Designing a minibinder for a Paenibacillus DinB family protein

The target is a DinB family protein from Paenibacillus. Its binding site combines helices, a short strand and several loops, and the binder is a 63-residue miniprotein.

Target sequence: MAENRQSLEGLENIGALVEQYRNGLDPYTIEQLRYKANDDQWSLGQMYNHLIQSAMFMQIGAIAKCAEAESTDTAEGKSEDGQRIFQKGSFPPIKIKVPDSPQYTPSQPESKEQLAQGLEKVWEQAQSWAAKLHEIPGNRKVKHPRLGYLNALEWFQLIEMHLRHHLRQQATLEQEL

Starting binder: MELTKEEILKNLYKSLISDGWDFPFLFGVDIDEEYDEDEEIVVKVSEEDKKKLYDFLYNIIMN

Predicted complex (target, then binder):
Amino acid sequence: MAENRQSLEGLENIGALVEQYRNGLDPYTIEQLRYKANDDQWSLGQMYNHLIQSAMFMQIGAIAKCAEAESTDTAEGKSEDGQRIFQKGSFPPIKIKVPDSPQYTPSQPESKEQLAQGLEKVWEQAQSWAAKLHEIPGNRKVKHPRLGYLNALEWFQLIEMHLRHHLRQQATLEQEL
Amino acid sequence: MELTKEEILKNLYKSLISDGWDFPFLFGVDIDEEYDEDEEIVVKVSEEDKKKLYDFLYNIIMN
């Protein structure tokens, strides 16, 4: 009962964020989406590709791992940091400069249509997994490098949290266009 | 043209270790500290922490 309500709430929020990001492409040309203010910053389109790949291959990938029969079965839970982040329901609103970052970063967008299709795929996968979360036992977990052991519902919640987190990055990158 | 699993792993790993917005969440910035959101914070990342992230991504993408 509570798990179904949480997954429906999370799914609705993901849908709103995907729509917001999709609409966020409308004002810009592909040249603007590829624009980098300096070598140390992503373009807006690179940020979009990062969001798509993170959702598809990190959060959703981890949900799929939780769903595998005889995957990791543990009573261990979230780390201290994981408990605090999930209690807040958001990532810290901070930005750091990572020294010695690779020049290679997310792919530049091929087109606005490619980004929109990527966002639609994230939305389709989120819907598909939301419908299945109740079938995945809560003691099947994947360890996050900082947050500790997370079950499928917690990994699903991170899709929304990560999308919401980058709204500030989007606003920052737009100011430089 | 679709990327291979290996290309996805490499691309995602590199994006995460270069992204100042994700890094505090993934690694060692104290989330209870107050930060001036207008200031950039510079943090050096250990090779051990990068390996933990890589191994995590490898496990979920490649296995």
């Amino acid at each position: 009962m509570a798990e179904n309500r949480q997954s429906l709430e999370g799914l609705e929020n993901i849908g709103a964020l995907v729509e917001q990001y999709r609409n966020g492409l409308d004002p810009y040309t592909i040249e603007q989406l590829r624009y980098k203010a300096n070598d140390d910053q992503w373009s807006l389109g690179q940020m979009y590709n990062h969001l798509i790949q993170s959702a598809m291959f990190m959060q959703i990938g981890a949900i799929a791992k939780c769903a595998e029969a005889e995957s990791t079965d543990t009573a261990e839970g979230k780390s201290e940091d994981g408990q605090r982040i999930f209690q807040k329901g958001s990532f810290p609103p901070i930005k750091i400069k990572v020294p010695d970052s690779p020049q290679y970063t997310p792919s530049q967008p091929e087109s606005k249509e490619q980004l929109a299709q990527g966002l639609e795929k994230v939305w389709e996968q989120a819907q598909s997994w939301a419908a299945k979360l109740h079938e995945i036992p809560g003691n099947r977990k994947v360890k996050h490098p900082r947050l500790g052991y997370l079950n499928a519902l917690e990994w699903f919640q991170l899709i929304e949290m990560h999308l919401r987190h980058h709204l500030r990055q989007q606003a920052t990158l737009e100011q430089e266009l | 043209m679709e990327l291979t699993k290996e290309e996805i792993l490499k691309n995602l790993y590199k994006s995460l270790i270069s992204d100042g917005w994700d890094f505090p969440f993934l690694f060692g910035v104290d989330i209870d500290e107050e930060y001036d959101e207008d200031e950039e914070i510079v943090v050096k990342v250990s090779e051990e922490d990068k390996k933990k992230l890589y191994d995590f991504l490898y496990n979920i993408i490649m296995n």

All structures and binding outcomes here are computed predictions, not measurements. Each step mutates the parent, the best design so far. Mutated residues belong to the binder, and the partners they touch belong to the target.

1. Suppose W21->G + I31->L + D32->S is introduced, where loop residue W21 touches target K95, R168 and Q169, I31 touches R84, I85 and P92, and D32 salt-bridges R84. What happens to binding? It likely improves, and this variant becomes the parent. G21 gives up the ring's contacts, L31 reaches D81 and R146, and binder S18 gains a hydrogen bond to target W42. Removing bulk may let the loop settle, though no mutation is isolated.

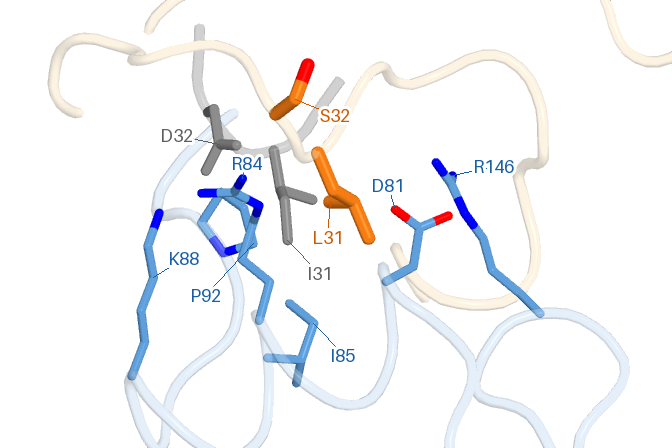
I31->L and D32->S near target D81, R84, I85 and R146, with old side chains gray, new ones orange and target residues blue. These views use one predicted model apiece and draw its polar contacts as dashes; the text counts only contacts that most of the models share.

2. Is L12->M + K14->R + E37->R expected to enhance or reduce affinity, given that first-helix L12 touches target Q53 and S54, K14 touches Y104, and loop E37 salt-bridges R168? Neither is expected, so the parent stays. M12 and R14 keep those partners. R37 puts like charges together, suggesting that its salt bridge is dispensable.

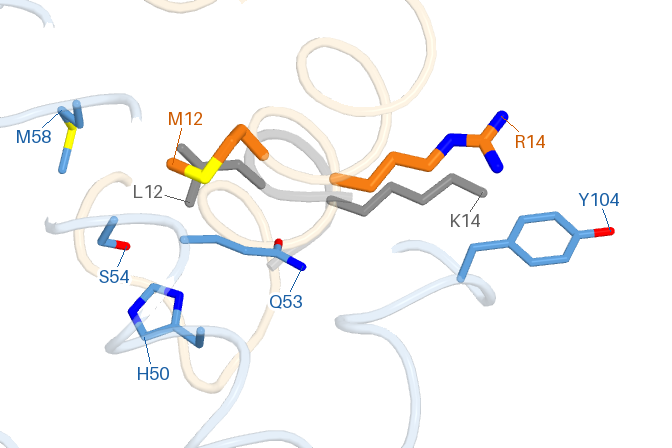
L12->M and K14->R beside target Q53, S54 and Y104.

3. Loop P24 grazes target R146, D38 bonds to the P93 backbone and salt-bridges R168, and E39 pairs with the K95 backbone. Is P24->K + D38->I + E39->D predicted to be enhancing, reducing or neutral? Strongly reducing. No reliable binding arrangement emerges, so new contacts cannot be read. Losing acidic D38 is one possible cause.

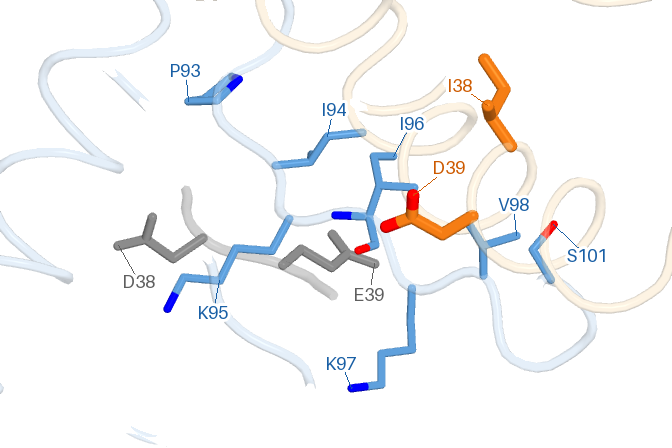
D38->I and E39->D overlaid on the parent's pose, near target P93, I94 and K95.

4. How would you classify the predicted effect of L16->I + V29->E + I41->M, when helical L16 touches target H50 and M58, and loop V29 and strand I41 both touch I94? Detrimental. M41 preserves strand pairing, but I16 loses H50, and E29 loses I94 and a backbone bond to R146. Charge may suit that nonpolar neighbor poorly.

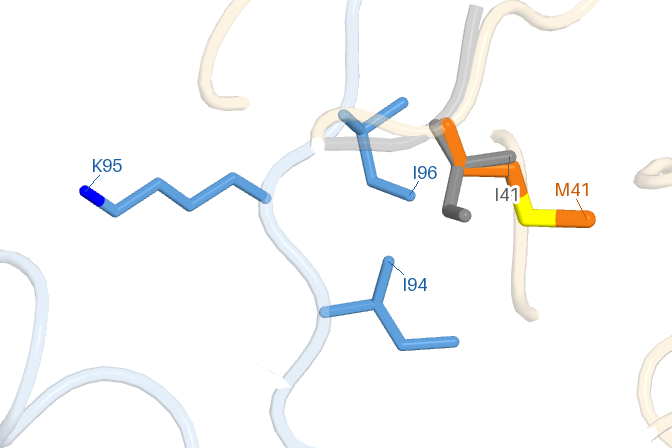
I41->M beside target I94, K95 and I96.

5. Would I8->E + L12->I + D38->S change predicted binding, with helical I8 against target F57, L12 against Q53 and S54, and D38 holding P93, K95 and R168? Yes, it weakens. E8 and I12 both meet F57, while S38 has no lasting partner. The lost anchor and a charge beside an aromatic ring may both contribute.

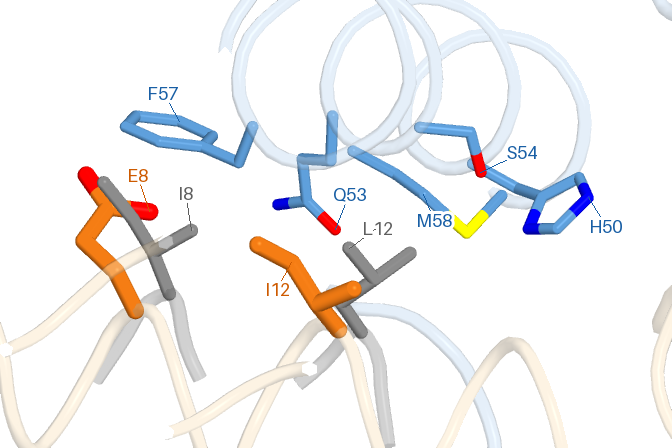
I8->E and L12->I near target Q53, S54 and F57.

6. Helical S15 lies among target W42, H50 and P106, hydrogen-bonding to H50, while loop F23 grazes F91 and H165, and F27 grazes R146. What would S15->L + F23->L + F27->E do? Binding would probably weaken sharply. L15 keeps its neighbors without the hydrogen bond, L23 meets F91 and I96, and E27 remains marginal. Leucine may crowd a space suited to serine.

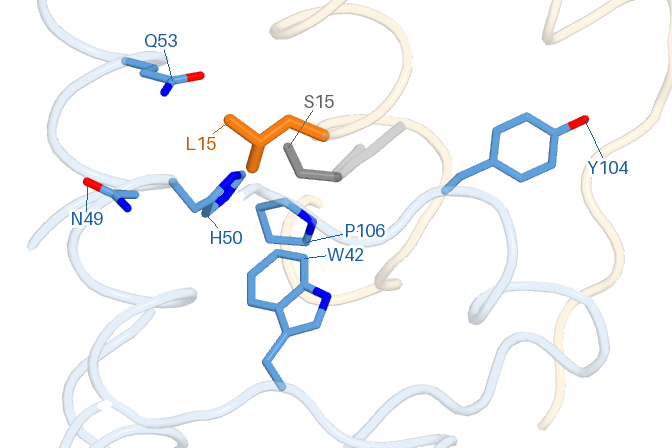
S15->L among target W42, H50 and P106.

7. Should M1->Y + L26->A + E37->I raise or lower affinity, given that terminal M1 has no stable partner, loop L26 brushes target R146, and E37 contacts P93 and R168? Neither is expected. Y1 reaches Q114, A26 bonds to R146 through its backbone, and I37 retains only P93. Again, that salt bridge appears optional.

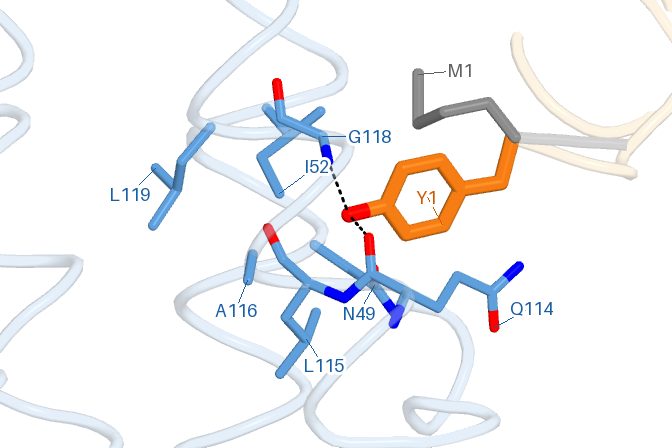
M1->Y near target Q114 and L115.

8. Loop D22 hydrogen-bonds to target H50 and H162, L31 touches D81, I85, P92 and R146, and D38 holds P93, K95 and R168. Which class is predicted for D22->E + L31->I + D38->L? Strongly affinity-reducing. The model finds no dependable placement. Replacing D38 is again suspect, although the longer E22 might also fit poorly between the histidines.

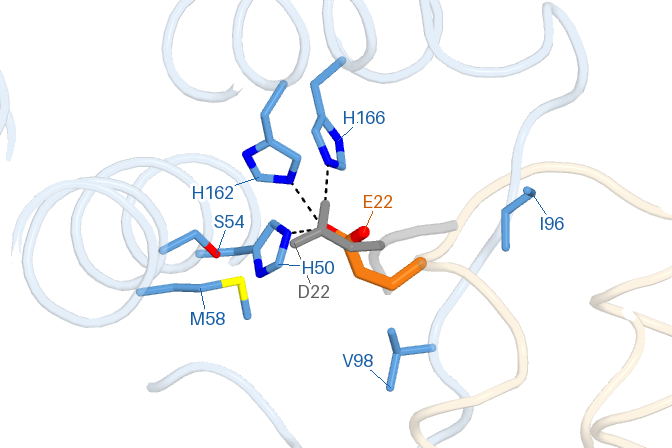
D22->E near target H50, H162 and H166.

9. Is the modeled effect of D19->K + S32->D + I60->L enhancing, neutral or detrimental, where loop D19 contacts target K97 and V98, S32 touches R84, and second-helix I60 touches G61 and A62? Detrimental. K19 and D32 form salt bridges with D40 and R84, while L60 trades G61 for M58. The new charge pairs apparently cannot offset the altered fit.

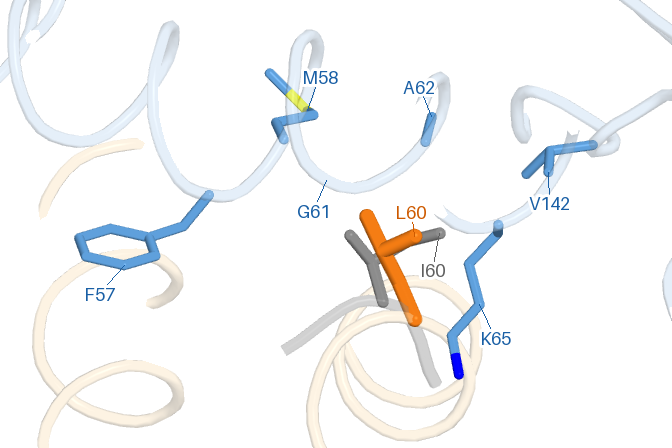
I60->L near target M58, G61 and A62.

10. Would L3->Q + V45->I + N63->Q bind differently, when these loop positions respectively skim target Q53, skim V98 and bond through the backbone to K65? Essentially no difference is predicted. Q3 hydrogen-bonds to Q53, I45 rests against V98, and Q63 keeps its bond. These peripheral additions seem to matter little.

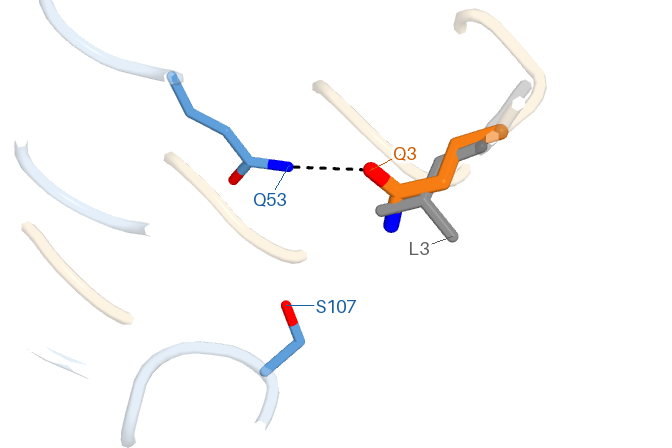
L3->Q beside target Q53 and S107.

11. Suppose N11->T + S18->V + I60->M is made, where helical N11 brushes target Q53 and S107, loop S18 hydrogen-bonds to W42 and Y104, and I60 touches G61 and A62. What follows? Binding probably weakens. T11 stays marginal, V18 substitutes nonpolar contact for hydrogen bonds, and M60 extends to K65. The larger side chains at 18 and 60 may fit less well.

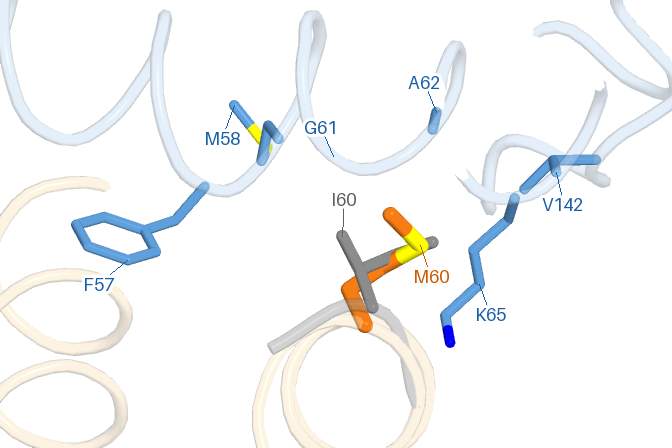
I60->M near target G61, A62 and K65.

12. L12 touches target Q53 and S54, F23 skims F91 and H165, and strand V43 touches I96 and pairs with K97. Is L12->S + F23->W + V43->P expected to help or hurt? It is expected to hurt badly. S12 only grazes F57, W23 meets H162, and P43 loses strand pairing. Proline lacks a backbone amide hydrogen, a plausible cause alongside the reduced helix packing.

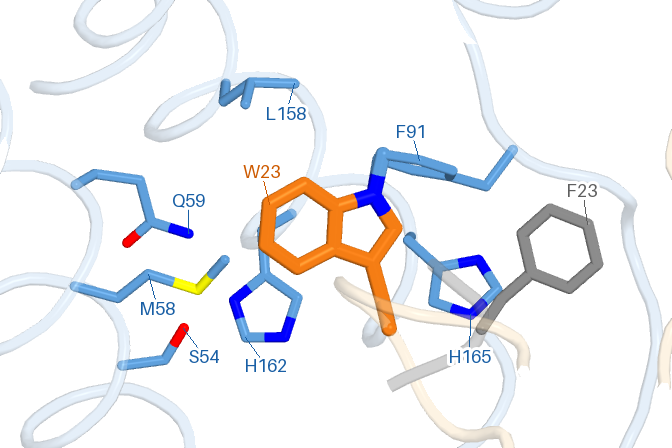
F23->W near target F91, H162 and H165.

13. How is F23->I + P24->W + I60->V predicted to classify, given that F23 skims target F91 and H165, P24 skims R146, and I60 touches G61 and A62? Neutral. I23 meets H144, W24 brushes I96, and V60 retains A62. Position 60 may prefer side chains that branch next to the backbone, like isoleucine and valine.

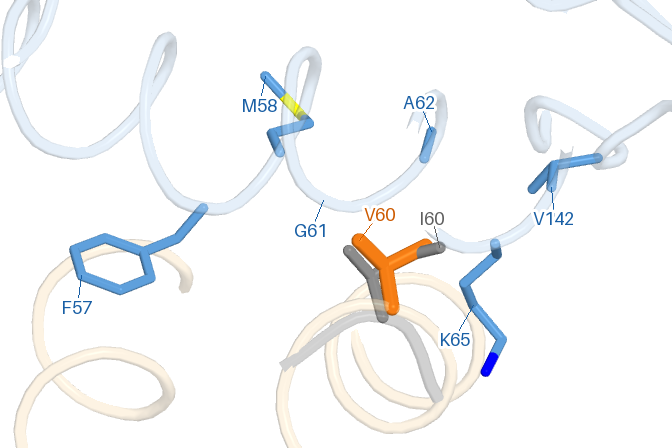
I60->V near target G61 and A62.

14. What effect is predicted for G20->Y + F25->H + V43->T, where loop G20 grazes target W42, H166 and Q169, F25 touches H144, and V43 contacts I96 and K97? A neutral one. Y20 rests against W42 and Q169, H25 bonds to the I94 backbone, and T43 keeps its contacts. Threonine probably works because it preserves strand pairing.

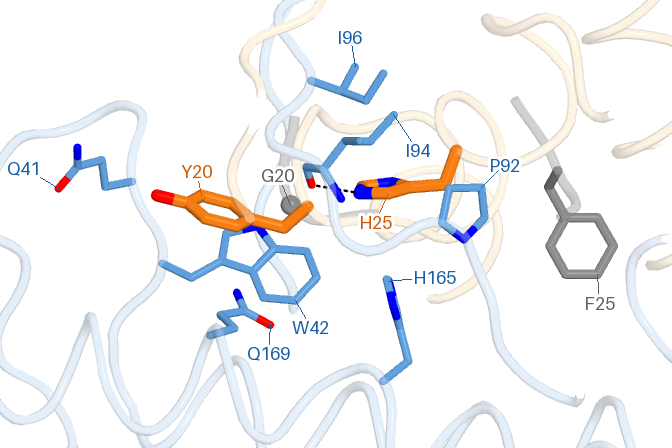
G20->Y and F25->H near target W42, I94 and Q169, with the old binder overlaid on the new pose.

15. S18 hydrogen-bonds to target W42 and Y104, E39 pairs with the K95 backbone, and helical I61 touches F57. Would S18->G + E39->T + I61->M alter binding? Hardly, the model predicts. T39 and M61 keep their partners, while G18 loses its bonds. Smallness may therefore matter more than a hydroxyl at 18.

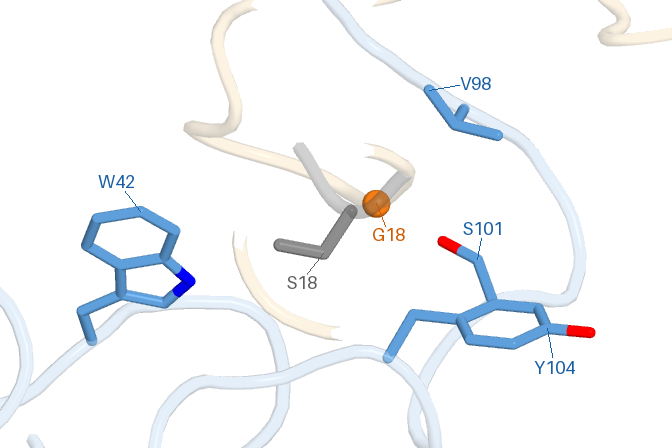
S18->G near target W42, S101 and Y104.

16. Suppose F23->N + F27->P + K52->E is introduced, where F23 skims target F91 and H165, F27 skims R146, and helical K52 has no stable partner. What happens? Binding likely improves, giving a new parent. The new residues only brush I96, R146 and P145, but binder P24 gains target H165 and binder F25 gains I85. The loop may reseat favorably, though credit cannot be divided.

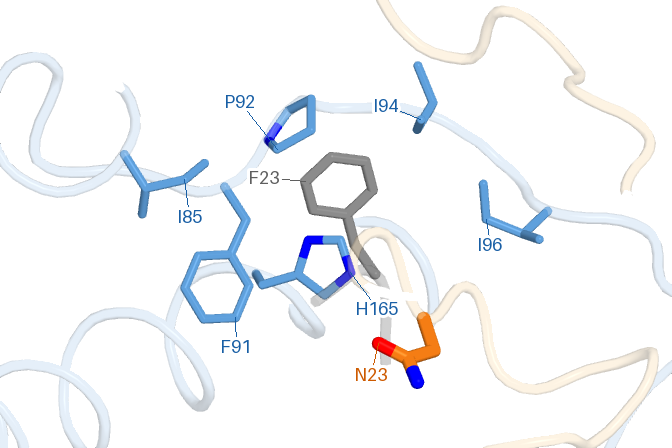
F23->N near target F91, I96 and H165.

17. Is I17->L + G20->I + G21->W expected to enhance or reduce affinity, when helical I17 contacts target S101 and Y104, G20 bonds to Q169, and G21 skims W42, H166 and Q169? A large reduction is expected. I20 pairs with I96 and W21 regains K95, R168 and Q169, but L17 loses Y104 and binder S18 loses target W42. As step 1 suggests, bulk at 21 may displace the loop.

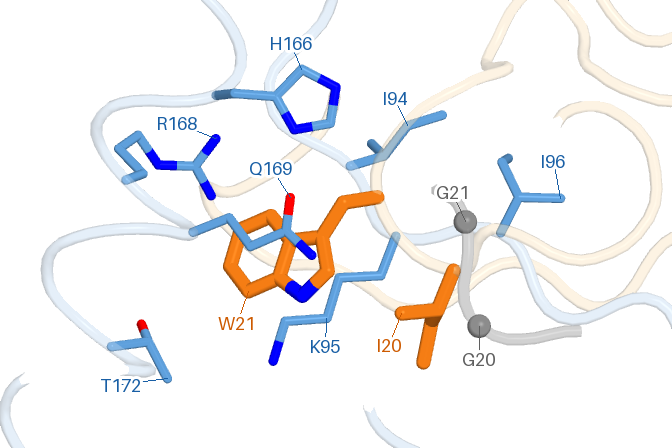
G20->I and G21->W near target K95, I96, R168 and Q169, with the old binder overlaid on the new pose.

18. L16 touches target M58, D19 contacts V98 near like-charged D40, and F25 nestles among I85, F91, H144, R146 and L147. What class is predicted for L16->E + D19->P + F25->M? Neutral. E16 retains M58, P19 meets D40, S101 and P102, and M25 fills much the same pocket. Relieved repulsion may offset binder S15 losing its hydrogen bond to target H50.

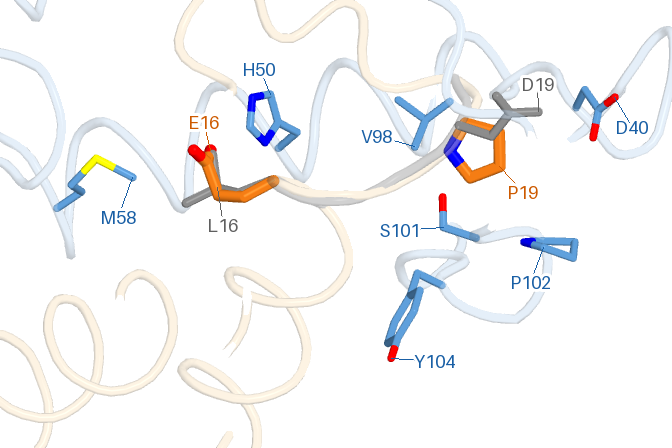
L16->E and D19->P near target D40, M58, S101 and P102.

The best design comes from step 16 and carries W21->G + F23->N + F27->P + I31->L + D32->S + K52->E. It is predicted to bind far better than the start, with a confidently modeled interface.

Final binder: MELTKEEILKNLYKSLISDGGDNPFLPGVDLSEEYDEDEEIVVKVSEEDKKELYDFLYNIIMN

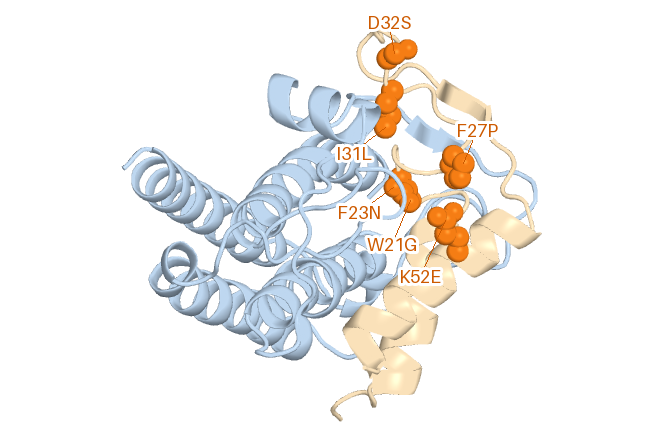
The final complex, with target pale blue, binder pale orange and side chains changed from the start as orange spheres.

The predictions favor nonpolar binder residues at 8, 12, 56, 57 and 61 against the target helix bearing F57 and M58, with isoleucine or valine at 60 beside target A62. They favor small residues at binder 15 and 18 near target W42, glycine at 21, and a loop that seats phenylalanine or methionine at 25 against target F91 and L147. Binder D38 appears to anchor target R168, and binder positions 39, 41 and 43 need backbones able to pair with target K95 and K97.

Because mutations come in groups, the cautions are inferences: avoid replacing binder D38, lengthening D22, putting proline at 43, or adding bulk at 15 and 21. Extra peripheral contacts and salt bridges bring no clear predicted gain.